Engineer: A glutamate in an exposed target loop sits where both antibody chains meet it. The target is an S1 motif domain-containing protein from Thermosediminibacteraceae, and the binder is an Fv, numbered sequentially along each chain.

Target: MDELYSGLNRIRGRIIEVTERDVKIEFKGRMGMLRVPLRMLISDRHPSEGDEVELMMSYVTLINDGRS

Starting design: VH: EVQLQQSGAELVKAGASVKLSCPASGLTDSLAGFHWVKQRPEQGLEWIGRIFPDDGDTKFDPKFQGKATITADTSSNTAYLQLSSLTSEDTAVYYCARARNSYEIYWGQGTTLTVSS VL: DIQMTQSSSSFSVSLGDRVTITCKATEDIFNSLAWYQQKPGSAPRLLISGASTLQTGVPSRFSGSGSGKDYTLSITSLQTEDVATYYCQQALRSPRTFGGGTKLEIK

The predicted pose of the binder on its target:
């Protein structure tokens, strides 16, 4: 049983690109990049370049056996 | 409280280089960027560029590429603006600002640079 | 790059006037706009962020509005201390360009 709930970590990042449909986020410490649709941002305003963001994340799980 | 206390006025000869500093207090755990802005006497505000201190990433207005270099030191929470090949057009007040986002912006007091022939 | 245009470089105004300063972007900036007040010899003072969000300590006679490419700063009942130069700045993306400024002068 994955303990996804108990293993959540706050990962800090900032927006480095804003388009009409999505944003590109670079995570602190060069922990990677993520492009997400604007609808995925929890915000009461439109995002701008340089905006600080955070993500709750746990384990990255390898999908095996092709069943999912 | 966030405070930016810029370095003092500079008088520098044309052709030389200068490095201005912007030590900040506050936002030490933030990914907030440092921005630099130029204002020539009796002129408007010009955005020069910004740095994200944690990875050193910079962007500049094309007008300042080759003229300006921006660096940061995360251990001292300080940004720097270096200007090269100084001319009279570089005589201005230089402001630094720290921005967490488009709503939260803190300004330094400005540093006056005078370029003499 | 996004360019910001303030159509008037100066206004002659009287105390108590309602003053409206305009700012136009070359593309939609999604309300990512700041207004600054600057008096001679001083750093710019942030008045409004996000097109309409009034900063702490800024008098309520200041307001911002607009959307898309077109934005306004309004001052109701102008006071002597409001005589200054006003700049807009887009903050959507780099370069974070400023408008050319609008100077208020008393008649």

Analyst: That residue is target Glu49, which pairs with heavy-chain Arg50 and Lys59 and hydrogen-bonds to light-chain CDR3. Every structure and outcome here is computed, with nothing measured experimentally.

Engineer: What does heavy-chain Asp29→Ser do in the first round?

Analyst: It makes no clear predicted difference and is not kept. Asp29 only grazes target Arg12 and Lys28. Serine hydrogen-bonds to target Glu52, but heavy-chain Ser30 loses that bond, suggesting an even trade.

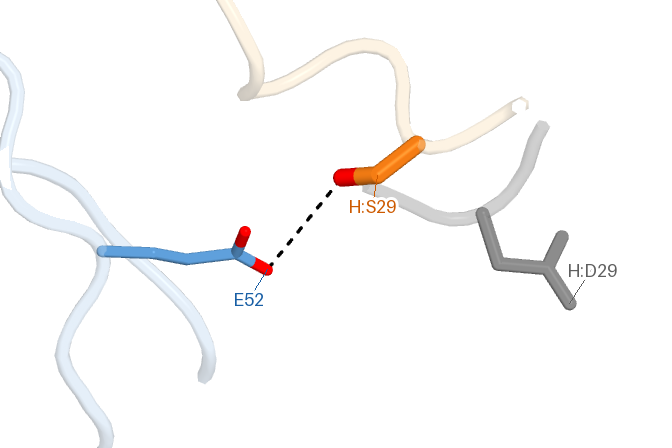
Heavy-chain Asp29→Ser beside target Glu52, with the old side chain gray, the new one orange and the target blue. Here and below, any dashes link polar atoms that lie close in one sampled model; the text counts only contacts that most of the models share.

Engineer: And heavy-chain Ser102→Arg with light-chain Phe30→Ile and Ser32→Phe?

Analyst: They underperform badly in silico, leaving no reliable placement. The original serines hydrogen-bond to target Asp51 and Ser48, and Phe30 rests against target His46. Bulkier replacements for the serines may crowd this surface.

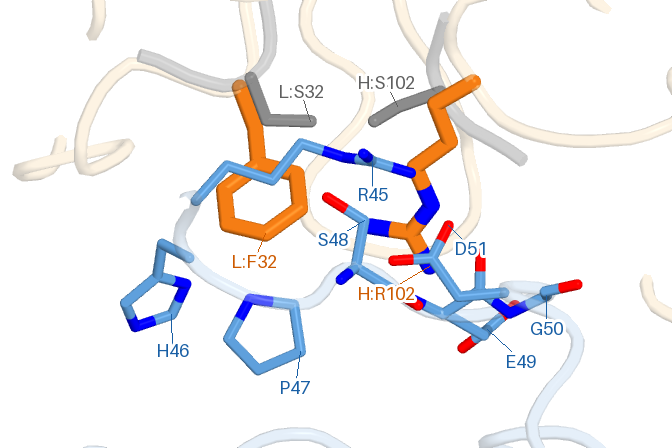
Heavy-chain Ser102→Arg and light-chain Ser32→Phe, overlaid on the earlier pose, along target Arg45 to Asp51.

Engineer: What about heavy-chain Asp54→Tyr and Asn101→Gln with light-chain Leu92→Met?

Analyst: That set comes out behind in the prediction. The originals meet target Arg14, Asp51 and Glu49, respectively. Tyrosine cannot keep Asp54's salt bridge, but the new arrangement is too uncertain to assign blame.

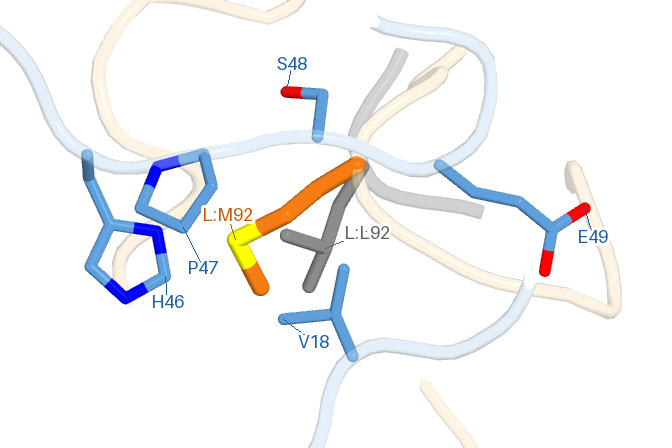
Light-chain Leu92→Met near target Val18 and His46 to Glu49.

Engineer: How do heavy-chain Leu31→Trp and Asp55→Glu fare?

Analyst: They outperform the start in silico and give the new working design. Tryptophan covers target Gly13, Arg14 and Lys28 as leucine does, adding hydrogen bonds to target Glu52 and, through its backbone, Arg14. Glycine plausibly leaves room for a broad ring. The longer Glu55 shifts its salt bridge from target Arg14 to Arg30. Some contacts elsewhere lapse, and neither mutation earns sole credit.

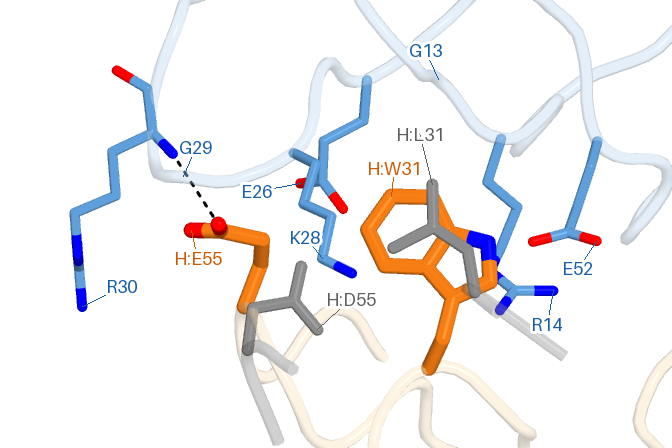
Heavy-chain Leu31→Trp and Asp55→Glu with target Gly13, Arg14, Arg30 and Glu52.

Engineer: And heavy-chain Trp31→Gly with light-chain Phe30→Leu?

Analyst: The pair is predicted to be severely damaging, with no dependable geometry. Removing the rings that cover target Gly13 and His46 probably sacrifices packing on both sides of the site.

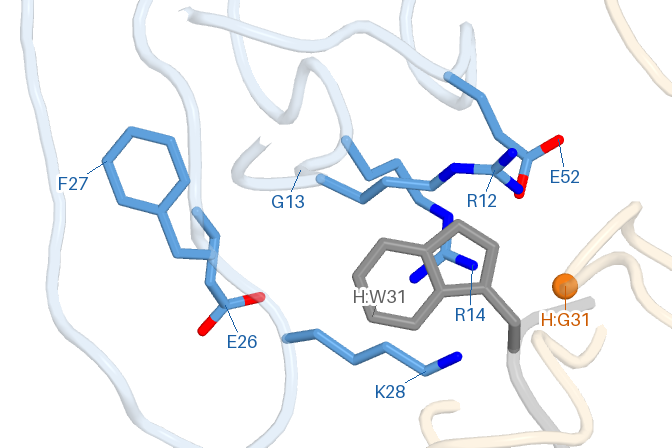
Heavy-chain Trp31→Gly beside target Gly13, Arg14, Lys28 and Glu52.

Engineer: What of heavy-chain Arg50→Phe and Phe52→Tyr with light-chain Leu92→Asp?

Analyst: They fall far behind in the prediction, and their contacts are unresolved. Phenylalanine cannot replace Arg50's bonds to target Glu49 and the Ile16 backbone, while the new aspartate might repel that glutamate.

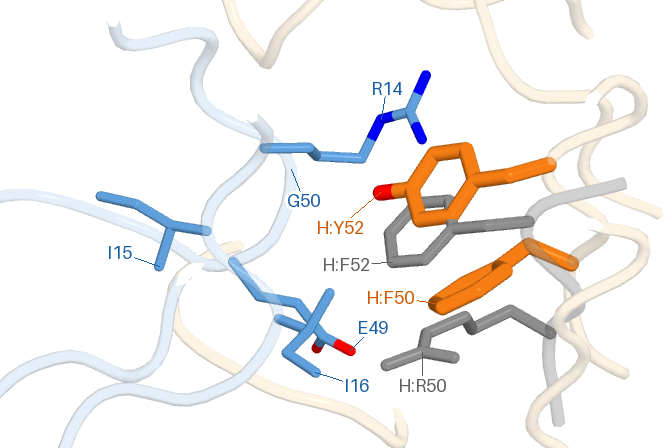
Heavy-chain Arg50→Phe and Phe52→Tyr near target Arg14, Ile16 and Glu49.

Engineer: How about heavy-chain Tyr103→Ile with light-chain Phe30→Asp and Leu92→Ile?

Analyst: This round underperforms sharply in silico. Losing aromatic contact with target Arg45 and His46 could contribute, though no trustworthy complex emerges to show it.

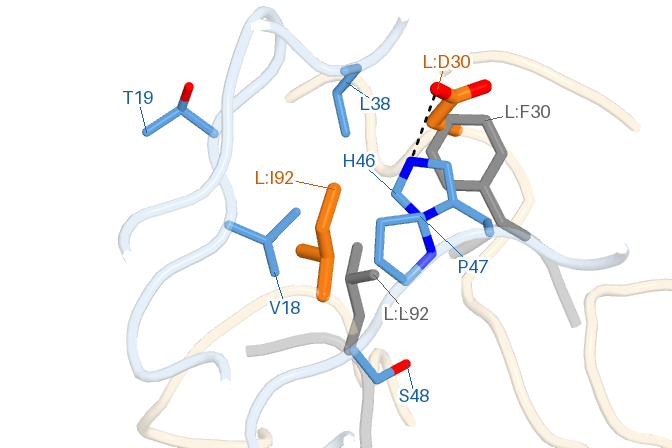
Light-chain Leu92→Ile and Phe30→Asp near target Val18, His46 and Pro47.

Engineer: And heavy-chain Lys59→Tyr alone?

Analyst: It is predicted to be damaging. Lysine now only skirts target Ile16, Glu17 and Glu49, yet its charge may suit those acids. Tyrosine finds no lasting contact, and heavy-chain Arg50 loses its bond to the target Ile16 backbone.

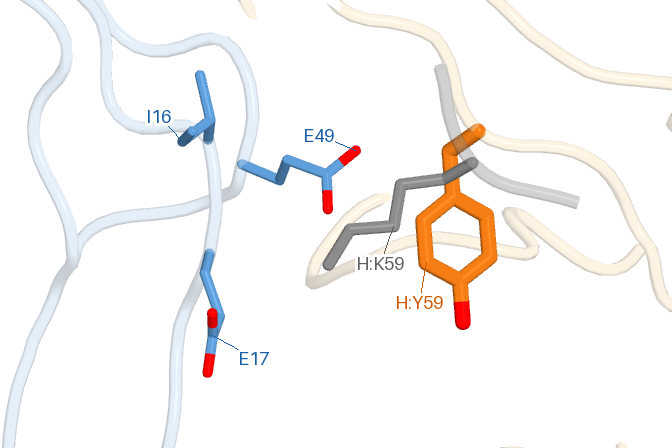
Heavy-chain Lys59→Tyr with target Ile16, Glu17 and Glu49.

Engineer: What does heavy-chain Asp54→Leu do?

Analyst: It comes out ahead in the prediction and joins the working design. Asp54 has no stable partner by now, whereas leucine lies against target Glu26 and its backbone hydrogen-bonds to target Arg30. Removing a negative charge near Glu26 may also help. Heavy-chain Asp29 gains a salt bridge to target Arg14, while heavy-chain Trp31 loses its hydrogen bonds.

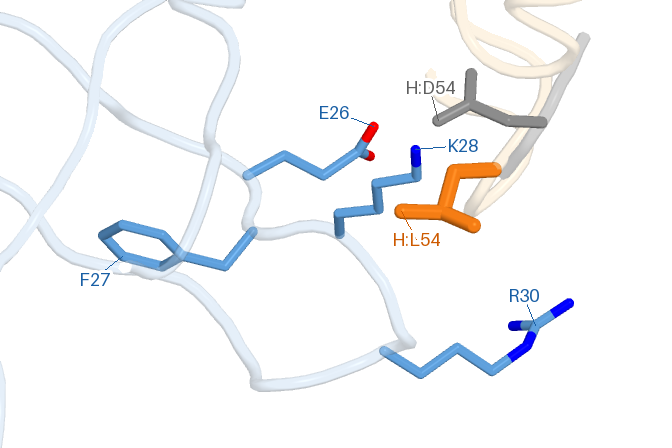
Heavy-chain Asp54→Leu beside target Glu26 and Arg30.

Engineer: And heavy-chain Ala32→Ser and Arg50→Asn with light-chain Ser32→Asn?

Analyst: Together they underperform in silico. Heavy-chain position 32 stays marginal, but Asn50 gives up arginine's bonds to target Glu49 and Ile16, and light-chain Asn32 drops the hydrogen bond to target Ser48. Either loss could matter.

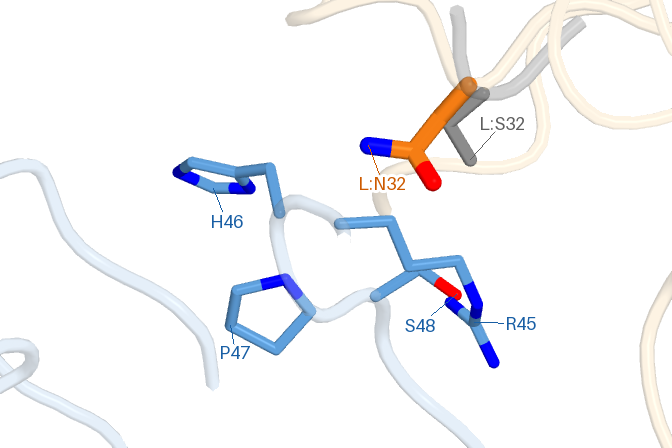
Light-chain Ser32→Asn near target Arg45 to Ser48.

Engineer: What about heavy-chain Asn101→Ser?

Analyst: It is predicted to be tolerated, without gain, so asparagine stays. Both only brush target Gly50 and Asp51, apparently leaving little to lose.

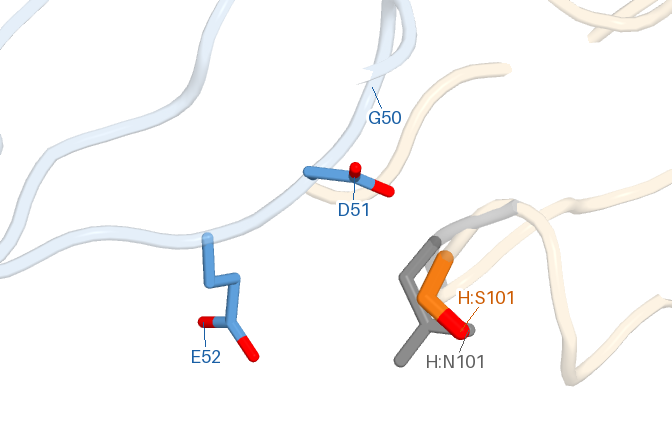
Heavy-chain Asn101→Ser with target Gly50, Asp51 and Glu52.

Engineer: How do heavy-chain Leu54→Tyr, Arg100→Trp and Tyr103→Gln fare?

Analyst: The prediction puts them behind. Packing against target Glu26 and Arg45 disappears, as do Arg100's salt bridge to target Glu52 and backbone bond to target Arg14. The replacements offer almost no contact in return.

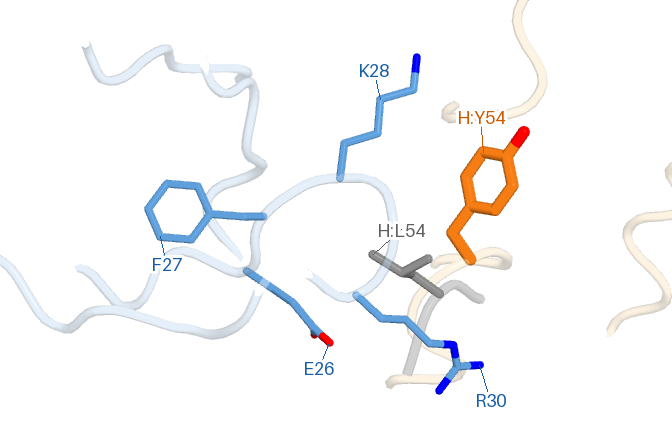
Heavy-chain Leu54→Tyr beside target Glu26 and Arg30.

Engineer: And heavy-chain Phe52→Thr with light-chain Phe30→Ser and Ser94→Thr?

Analyst: They are predicted to be very damaging, and the binder cannot be placed reliably. Phe52 spans target Arg14, Ile16, Glu49 and Gly50, which threonine is probably too small to cover. The light-chain contacts with target His46 and Glu49 may suffer too.

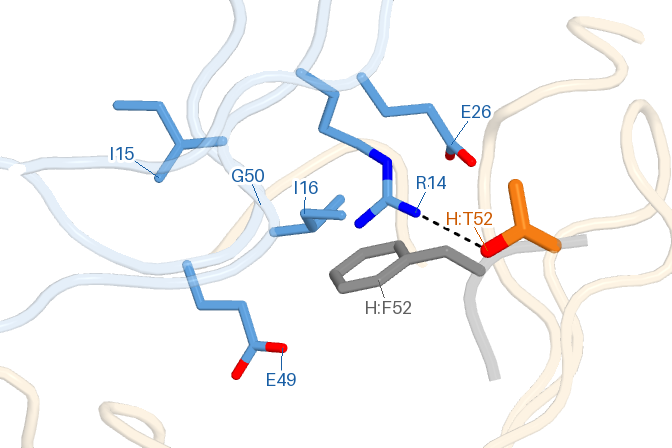
Heavy-chain Phe52→Thr among target Arg14, Ile16, Glu49 and Gly50.

Engineer: What does light-chain Ser32→Asn do by itself?

Analyst: It underperforms heavily in silico. The hydrogen bond to target Ser48 gives way to glancing contact, and heavy-chain Glu55 loses its bridge to target Arg30, suggesting that the larger side chain shifts the fit. The contacts don't explain why the earlier combination containing it suffers less.

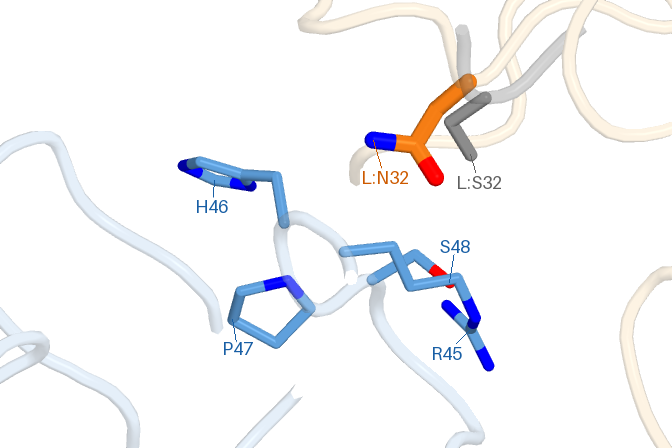
Light-chain Ser32→Asn beside target His46, Pro47 and Ser48.

Engineer: And heavy-chain Asn101→Gln alone?

Analyst: It comes out about level in the prediction and is not adopted. Glutamine settles against target Glu52, which asparagine only grazes, but heavy-chain Leu54 leaves target Glu26 amid other shifts that may cancel out.

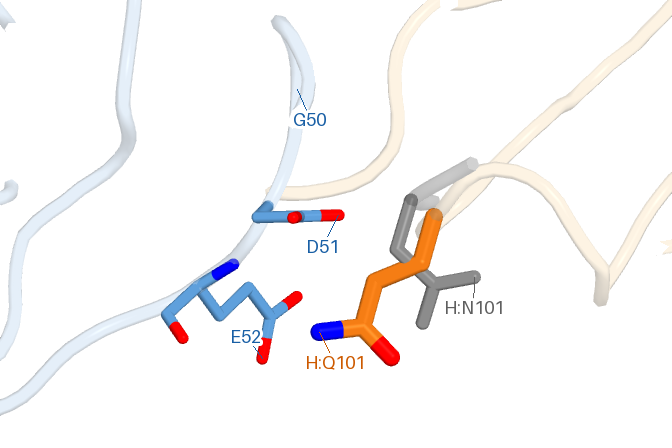
Heavy-chain Asn101→Gln near target Gly50, Asp51 and Glu52.

Engineer: What about light-chain Arg93→Lys and Ser94→Trp?

Analyst: That pair is predicted to be damaging. Both new residues press against target Glu49, but it loses serine's side-chain hydrogen bond and the salt bridge from heavy-chain Arg50. Covering a carboxylate while removing its polar partners is probably costly.

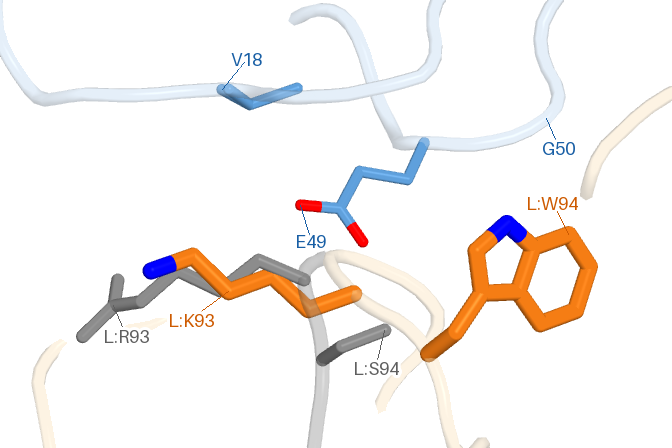
Light-chain Arg93→Lys and Ser94→Trp with target Val18, Glu49 and Gly50.

Engineer: And heavy-chain Ala32→Ser, Asn101→Thr and Tyr103→Arg?

Analyst: They outperform the working design in silico and are all carried forward. The contacts don't explain why. Ser32 and Thr101 remain peripheral, and Arg103 lies against target Arg45 as tyrosine does, despite bringing like charges together.

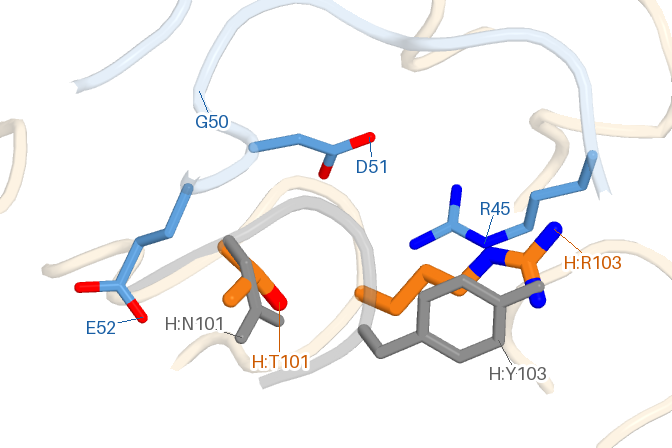
Heavy-chain Asn101→Thr and Tyr103→Arg near target Arg45 and Gly50 to Glu52.

Engineer: How do light-chain Phe30→Tyr and Ala91→Leu fare?

Analyst: They come out behind in the prediction. Tyrosine keeps the contact with target His46, and leucine, like alanine, scarcely reaches target Ser48 and Glu49. However, heavy-chain Phe52 leaves target Glu49 and Gly50, and heavy-chain Arg50 loses its hydrogen bond, so added bulk may displace the interface.

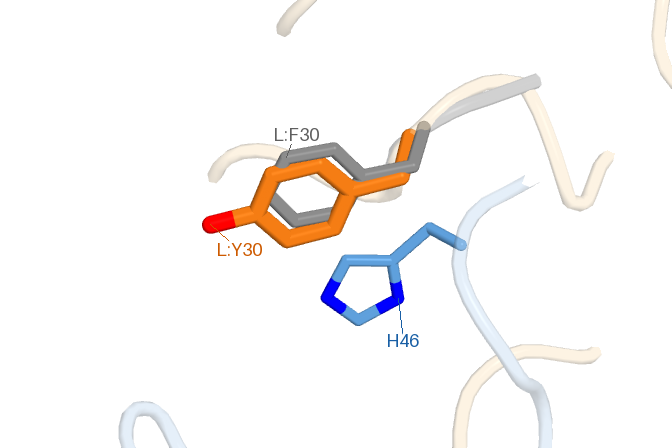
Light-chain Phe30→Tyr beside target His46.

Engineer: Which design is best overall?

Analyst: The one carrying heavy-chain Leu31→Trp, Ala32→Ser, Asp54→Leu, Asp55→Glu, Asn101→Thr and Tyr103→Arg, with the light chain unchanged. It comes out far ahead of the start in the prediction, with moderate confidence in its interface.

Final design: VH: EVQLQQSGAELVKAGASVKLSCPASGLTDSWSGFHWVKQRPEQGLEWIGRIFPLEGDTKFDPKFQGKATITADTSSNTAYLQLSSLTSEDTAVYYCARARTSREIYWGQGTTLTVSS VL: DIQMTQSSSSFSVSLGDRVTITCKATEDIFNSLAWYQQKPGSAPRLLISGASTLQTGVPSRFSGSGSGKDYTLSITSLQTEDVATYYCQQALRSPRTFGGGTKLEIK

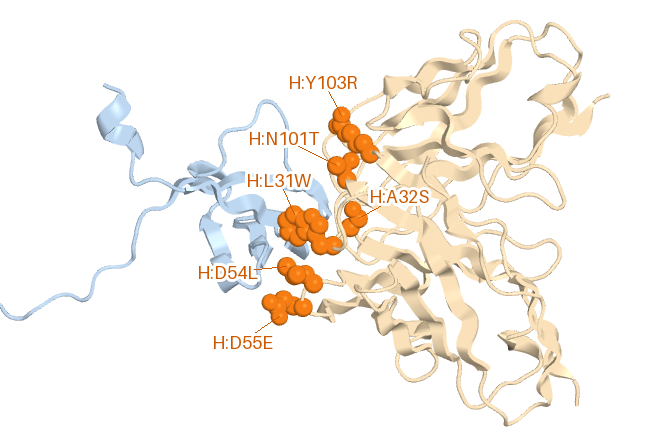
The final complex, with the target pale blue, the binder pale orange and side chains that differ from the start as orange spheres.

Engineer: So what does this target want from a binder?

Analyst: The predictions favor polar partners around target Glu49: positive heavy-chain Arg50, nearby heavy-chain Lys59, the hydroxyl of light-chain Ser94 and the backbone of light-chain Leu92. At target Ser48, they strongly prefer small light-chain Ser32 to asparagine.

Over the target's strands, they favor heavy-chain aromatics Trp31 and Phe52, nonpolar Leu54 beside target Glu26, acidic Glu55 facing target Arg30, and basic Arg100 facing target Glu52. Small, polar heavy-chain Ser102 at target Asp51 and aromatic light-chain Phe30 at target His46 also appear worth keeping. Most of these preferences rest on combined mutations; only those at heavy-chain 54 and 59 and light-chain 32 are isolated.

Heavy-chain 29 and 101 tolerate the polar swaps tried. The predictions disfavor stripping the aromatic cover from the strands, crowding the loop around target Ser48, and trading target Glu49's polar bonds for bulk.